# Mutations in a nanobody designed against a bacterial four-helix bundle protein

The starting design is a 113-residue nanobody (VHH) modelled against a helical surface of its target, a bacterial four-helix bundle protein. All structures and effects on binding are computed, not measured, and each outcome reflects how a structure prediction model rates the interface.

Target sequence: MVLTKGSGVRGQGSVRNRIQSFRDLLVWQKAILLAKEIYGVTSKFPKEEQFGLVSQMRRASVSVSSNIAEGHCRQGAEFRYFLSIARGSLGEVESQLHLAVELRYLSLSDTLVACSLAEEIRKMIVALSKKLTPHPSPLTPAP

Starting design: QVQLVESGGGLVQPGRSLRLSCAASGYDISGSRLAWYRQAPGKQRELVASIDDVLYIVYADSVKGRFTISRDNGKNTVYLQMNSLKPEDTAVYYCNVAYTDYWGQGTQVTVSS

Numbering is sequential along each chain, not by an antibody scheme. In the binder's complementarity-determining regions (CDRs), Arg33 of CDR1 forms a salt bridge with target Glu37, and Asp53 of CDR2 forms one with target Lys36. Tyr56 and Val58 of CDR2 and Tyr99 of CDR3 lie against the helices. Framework Leu47 makes a backbone hydrogen bond to target Ser109 and rests on target Leu112. Each mutant is made from the best design so far.

## p.Arg33Val+p.Val54Ala+p.Tyr56Asp+p.Val58Gln

Besides its salt bridge, binder Arg33 contacts target Val113. In CDR2, Val54 grazes target Met1 and Leu33, and Val58 covers target Leu112 and Val113. Binder Tyr56 lies against target Lys30, Leu33, Leu117 and Glu120, hydrogen-bonding to Ser116 and Glu120.

Predicted affinity falls sharply, and no reliable pose emerges. Losing both a charge pair and nonpolar surface is a plausible cause.

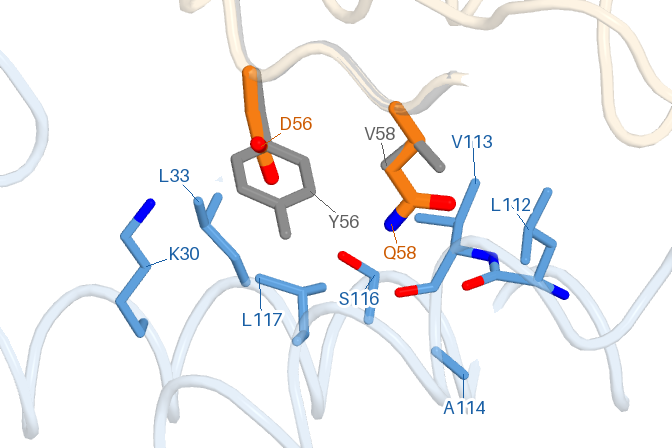
Binder p.Tyr56Asp+p.Val58Gln is overlaid on the earlier pose, with old side chains gray, new ones orange and target residues, including Leu33, Leu112 and Leu117, blue. Each close-up shows one of several predicted models, with close polar atoms joined by dashes; the discussion ignores those that don't recur across predictions.

## p.Arg33Lys+p.Val54Leu+p.Tyr56Asn+p.Val58Tyr

The same binder residues change, this time keeping a positive charge at the position facing target Glu37. The calculation strongly disfavors the mutant and cannot place it confidently. Asparagine may be too short to replace Tyr56, although no mutation is isolated here.

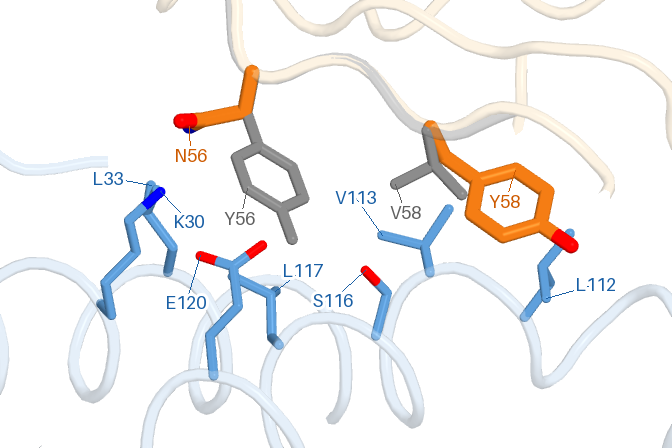
Binder p.Tyr56Asn+p.Val58Tyr is overlaid on the earlier pose beside target Leu112, Val113, Ser116 and Glu120.

## p.Tyr99Gln

Binder Tyr99 hydrogen-bonds to target Glu37 and lies across Glu37, Gly40 and Val41. With glutamine, the design is much less likely to bind, by the model, and its placement is uncertain. Glutamine can hydrogen-bond, but the shallow surface at a helical glycine probably suits a flat ring better.

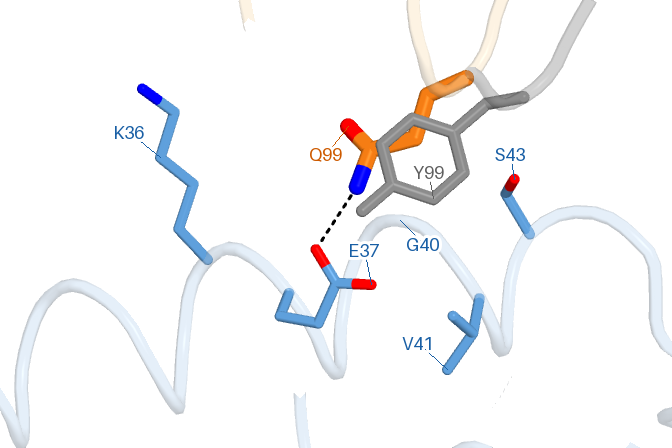
Binder p.Tyr99Gln is shown with target Glu37, Gly40 and Val41.

## p.Asp28Thr+p.Leu34Ile+p.Asp52Asn+p.Thr100Ser

Asp52 of CDR2 brushes target Leu33, while Asp28 and Leu34 of CDR1 and Thr100 of CDR3 make no consistent target contact. Predicted affinity is about unchanged, and the starting design is retained. Binder Asn52 keeps the faint contact and the others gain none, consistent with mild changes outside the main interface.

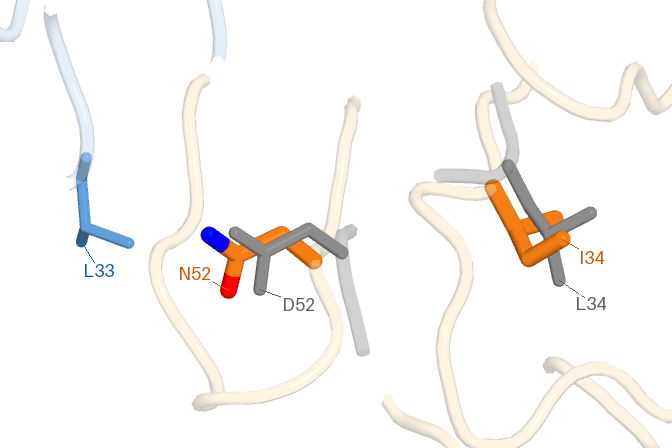
Binder p.Asp52Asn+p.Leu34Ile is shown with target Leu33.

## p.Asp52Ser

Binder Asp52, in marginal contact with target Leu33, alone becomes serine. Predicted affinity rises greatly, making this the best design so far. Ser52 has no persistent target contact, so its contacts do not explain the gain. Since asparagine also removed the charge, without evident benefit in the preceding combination, serine's smaller size may be what helps, perhaps by letting CDR2 settle. In this design, binder Val54 rests more fully on target Leu33, and binder Val58 also reaches target Ser116.

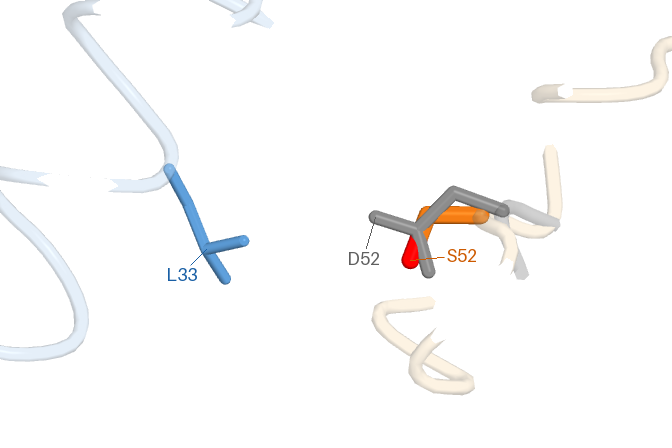
Binder p.Asp52Ser appears beside target Leu33.

## p.Arg33Lys+p.Ser50Leu+p.Val54Ile+p.Tyr99Met

In the Ser52 design, binder Arg33 and Tyr99 both engage target Glu37. In CDR2, Ser50 skims target Val113 and Val54 meets target Leu33. This mutant is heavily disfavored by the calculation, with no dependable pose. Loss of the ring, altered salt-bridge geometry or crowding by leucine could each contribute.

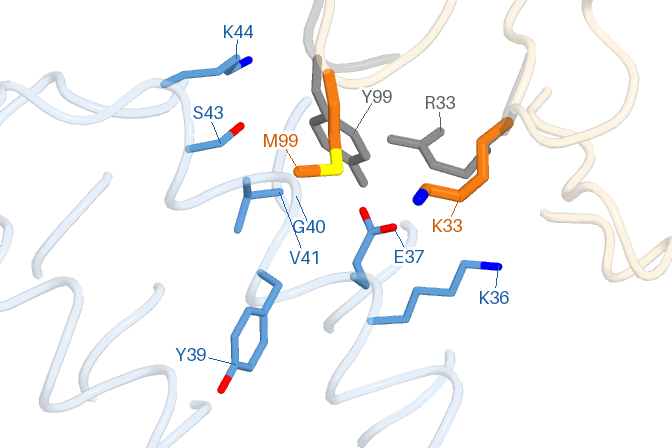
Binder p.Tyr99Met+p.Arg33Lys is superimposed on the earlier pose near target Glu37, Gly40 and Val41.

## p.Tyr56Phe

This mutation removes only the hydroxyl of binder Tyr56, the residue that hydrogen-bonds to target Ser116 and Glu120. By the model, binding becomes far less likely. Phe56 still lies against target Lys30, Ser116, Leu117 and Glu120, but the hydrogen bonds and the contact with target Leu33 disappear. The hydroxyl therefore appears to anchor the ring in this partly polar site.

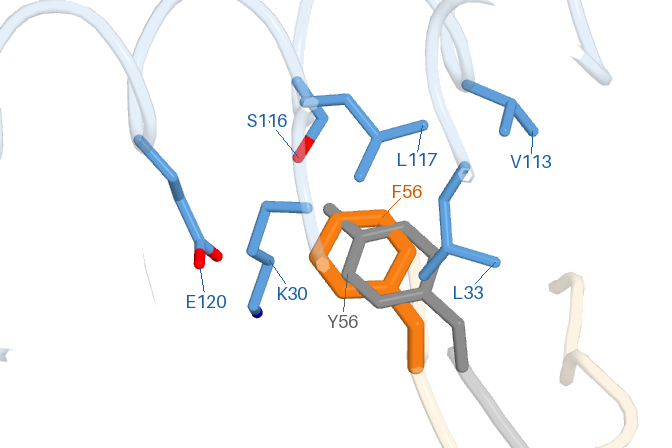
Binder p.Tyr56Phe is shown among target Lys30, Leu33, Ser116, Leu117 and Glu120.

## p.Asp53Ser+p.Tyr56Trp+p.Tyr59Asn+p.Tyr99Thr

Binder Asp53 pairs with target Lys36, and Tyr59 of CDR2 lightly touches target Leu112. Both change along with the hydrogen-bonding Tyr56 and Tyr99. Predicted affinity drops steeply, and the complex has no well-defined arrangement. The lost salt bridge and the two replaced interface tyrosines are likely, but inseparable, causes.

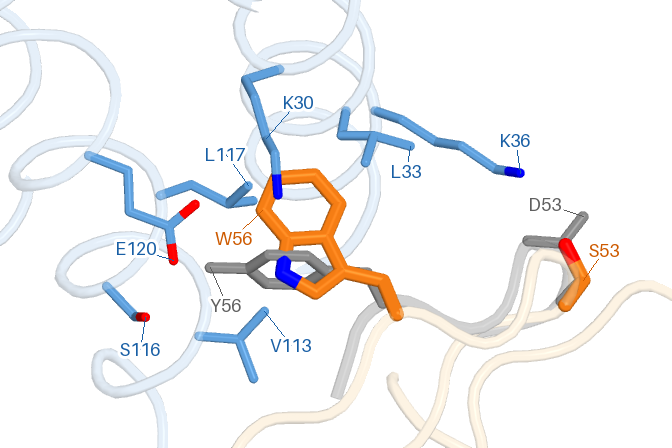
Binder p.Tyr56Trp+p.Asp53Ser is overlaid on the earlier pose with target Lys36, Ser116 and Glu120.

## p.Tyr56Val

Valine replaces binder Tyr56, which spans target Lys30, Leu33, Leu117 and Glu120. The calculation strongly disfavors it and yields no trustworthy pose. A short, branched side chain presumably supplies neither the ring's reach nor the hydroxyl's hydrogen bonds.

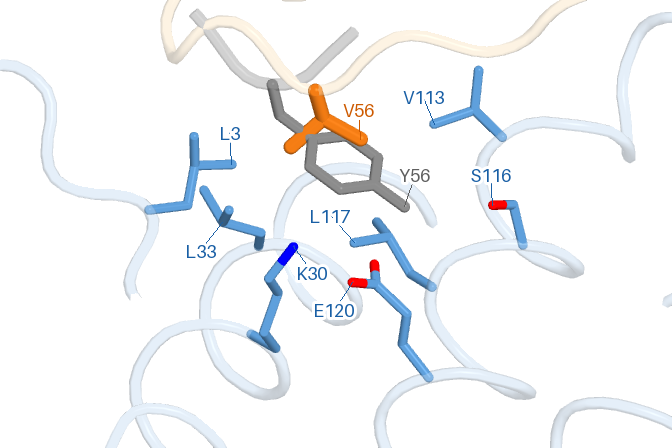
Binder p.Tyr56Val appears with target Lys30, Leu33, Leu117 and Glu120.

## p.Ser50Asn+p.Tyr56Asn+p.Val58Ala+p.Tyr59Met

These CDR2 residues all face the target stretch from Leu112 to Glu120, Tyr56 and Val58 closely, Ser50 and Tyr59 only glancingly. The mutant is much less likely to bind, by the model, and cannot be positioned reliably. Shortening binder residues 56 and 58 probably gives up nonpolar packing along this helix.

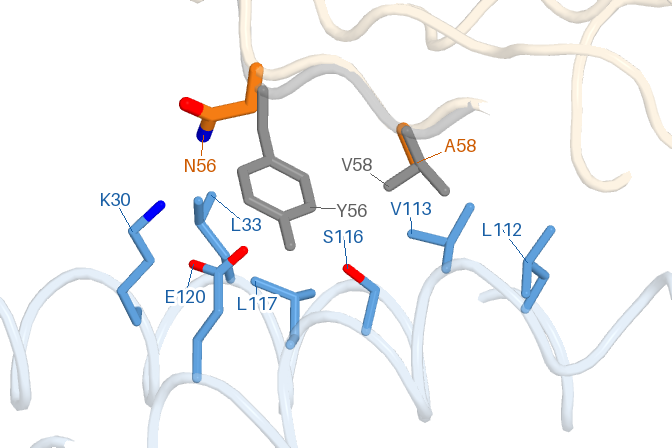
Binder p.Tyr56Asn+p.Val58Ala is laid onto the earlier pose beside target Leu112, Val113, Ser116 and Leu117.

## p.Arg33Tyr+p.Ser50Thr+p.Asp53Asn+p.Val54Arg

Binder Arg33 and Asp53 pair with target Glu37 and Lys36, while binder Ser50 and Val54 border target Val113 and Leu33, respectively. A large fall in predicted affinity follows, leaving the pose unresolved. Neither salt bridge can form as before, and the new arginine may be ill suited to a leucine surface.

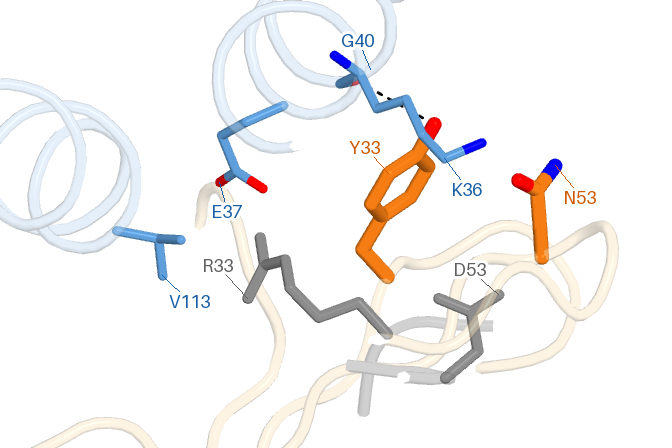
Binder p.Arg33Tyr+p.Asp53Asn is shown with target Lys36, Glu37 and Val113.

## p.Arg33Leu+p.Ser50Asp+p.Asp53Tyr+p.Tyr99Phe

The binder's salt-bridging Arg33 and Asp53 change together with Ser50, near target Val113, and Tyr99, which hydrogen-bonds to target Glu37. The model finds binding far less likely and offers no clear placement. Removing the polar partners of target Lys36 and Glu37 is a reasonable explanation, though phenylalanine's own effect is unknown.

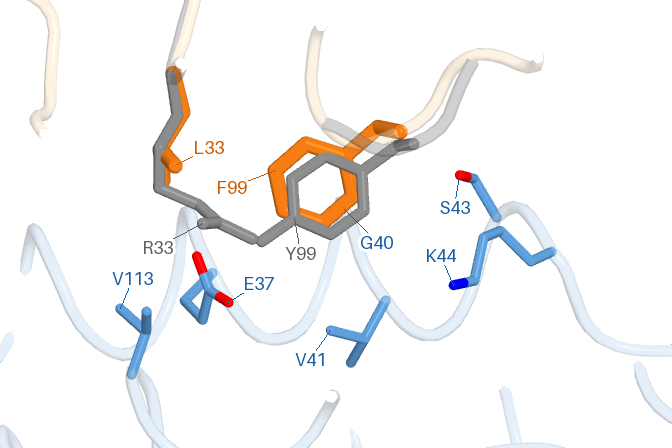
Binder p.Tyr99Phe+p.Arg33Leu is superimposed on the earlier pose with target Glu37, Gly40, Val41 and Val113.

## p.Asp28Thr

Binder Asp28, in CDR1, has no lasting contact with the target. Threonine leaves predicted affinity essentially level and is not carried forward. It too makes no stable contact, suggesting that this position lies outside the interface.

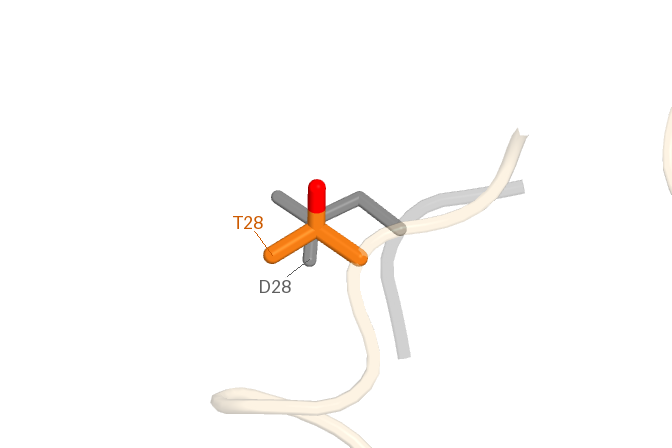
Binder p.Asp28Thr is shown with no target residue near enough to draw.

## p.Leu34Ile+p.Leu55Gly+p.Tyr99Trp+p.Thr100Ser

Binder Tyr99 covers target Glu37, Gly40 and Val41, whereas Leu34 (CDR1), Leu55 (CDR2) and Thr100 (CDR3) lack consistent contacts. The calculation favors this mutant, which becomes the best design so far.

Trp99 preserves tyrosine's contacts, including the hydrogen bond to target Glu37, and extends to target Lys44, Leu106 and Asp110. Binder Ser100 grazes target Lys44. The larger ring, still a hydrogen-bond donor, may explain the gain, but it is not tested alone and the other mutations could contribute.

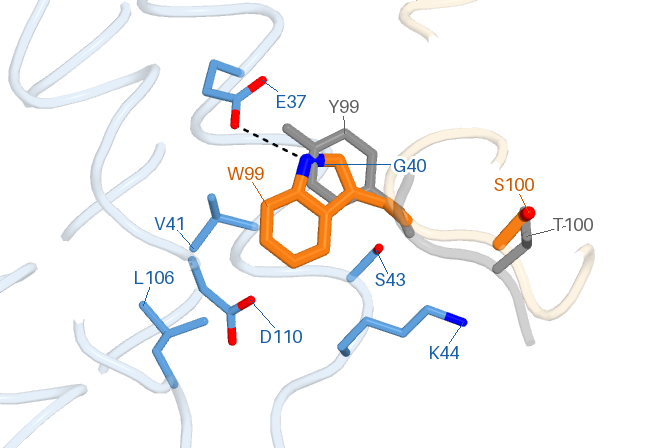
Binder p.Tyr99Trp+p.Thr100Ser appears with target Glu37, Gly40, Val41, Lys44, Leu106 and Asp110.

## p.Arg33Tyr

In the Trp99 design, binder Arg33 still pairs with target Glu37 and contacts target Val113. Predicted affinity falls greatly with tyrosine. Tyr33 instead hydrogen-bonds to the backbone of target Leu33 and leans on target Lys36. These contacts apparently cannot compensate for the lost charge pair and packing.

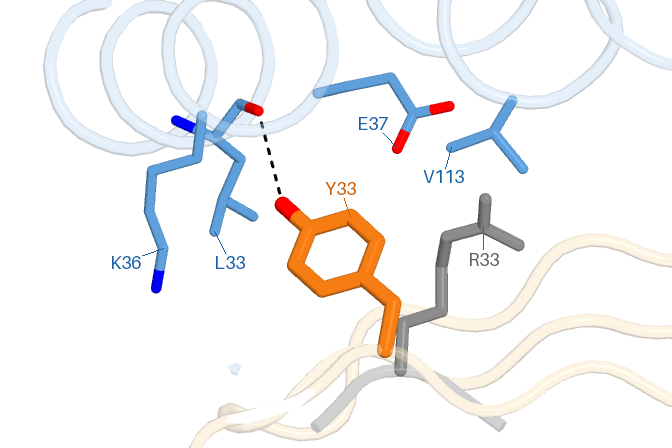
Binder p.Arg33Tyr is shown with target Leu33, Lys36, Glu37 and Val113.

## p.Leu34Ile+p.Asp52Ser+p.Leu55Gly+p.Tyr99Trp+p.Thr100Ser

The best design overall combines these mutations. It is far more likely to bind than the starting design, by the model, although confidence in its interface is only moderate.

Final design: QVQLVESGGGLVQPGRSLRLSCAASGYDISGSRIAWYRQAPGKQRELVASISDVGYIVYADSVKGRFTISRDNGKNTVYLQMNSLKPEDTAVYYCNVAWSDYWGQGTQVTVSS

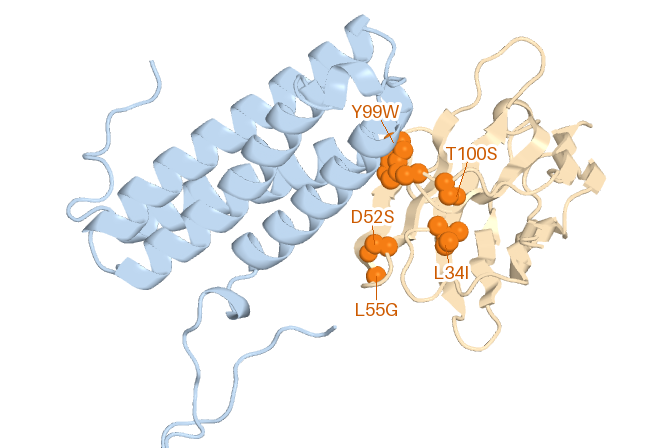
The whole final complex shows the target in pale blue and the binder in pale orange, with side chains that differ from the start as orange spheres.

The predictions favor a binder whose aromatic side chains both cover the helices and hydrogen-bond to them. At binder position 56, this means tyrosine, reaching target Ser116 and Glu120. At binder position 99, it means tyrosine or, as in the best design, tryptophan, lying over target Gly40 and bonding to target Glu37.

They also favor complementary charge, most clearly binder Arg33 opposite target Glu37. The final design additionally pairs binder Asp53 and Asp101 with target Lys36 and Lys44, and sets binder Leu47, Val54 and Val58 against nonpolar target residues Leu33, Leu112 and Val113, though none of these positions is tested alone. At the interface edge, a small serine is preferred at binder position 52.

The changes to avoid, by these predictions, are removing the hydroxyl or ring of binder Tyr56, trading the ring at position 99 for glutamine, and replacing Arg33 with uncharged tyrosine. Every mutant that alters several of the main contact residues at once is also strongly disfavored.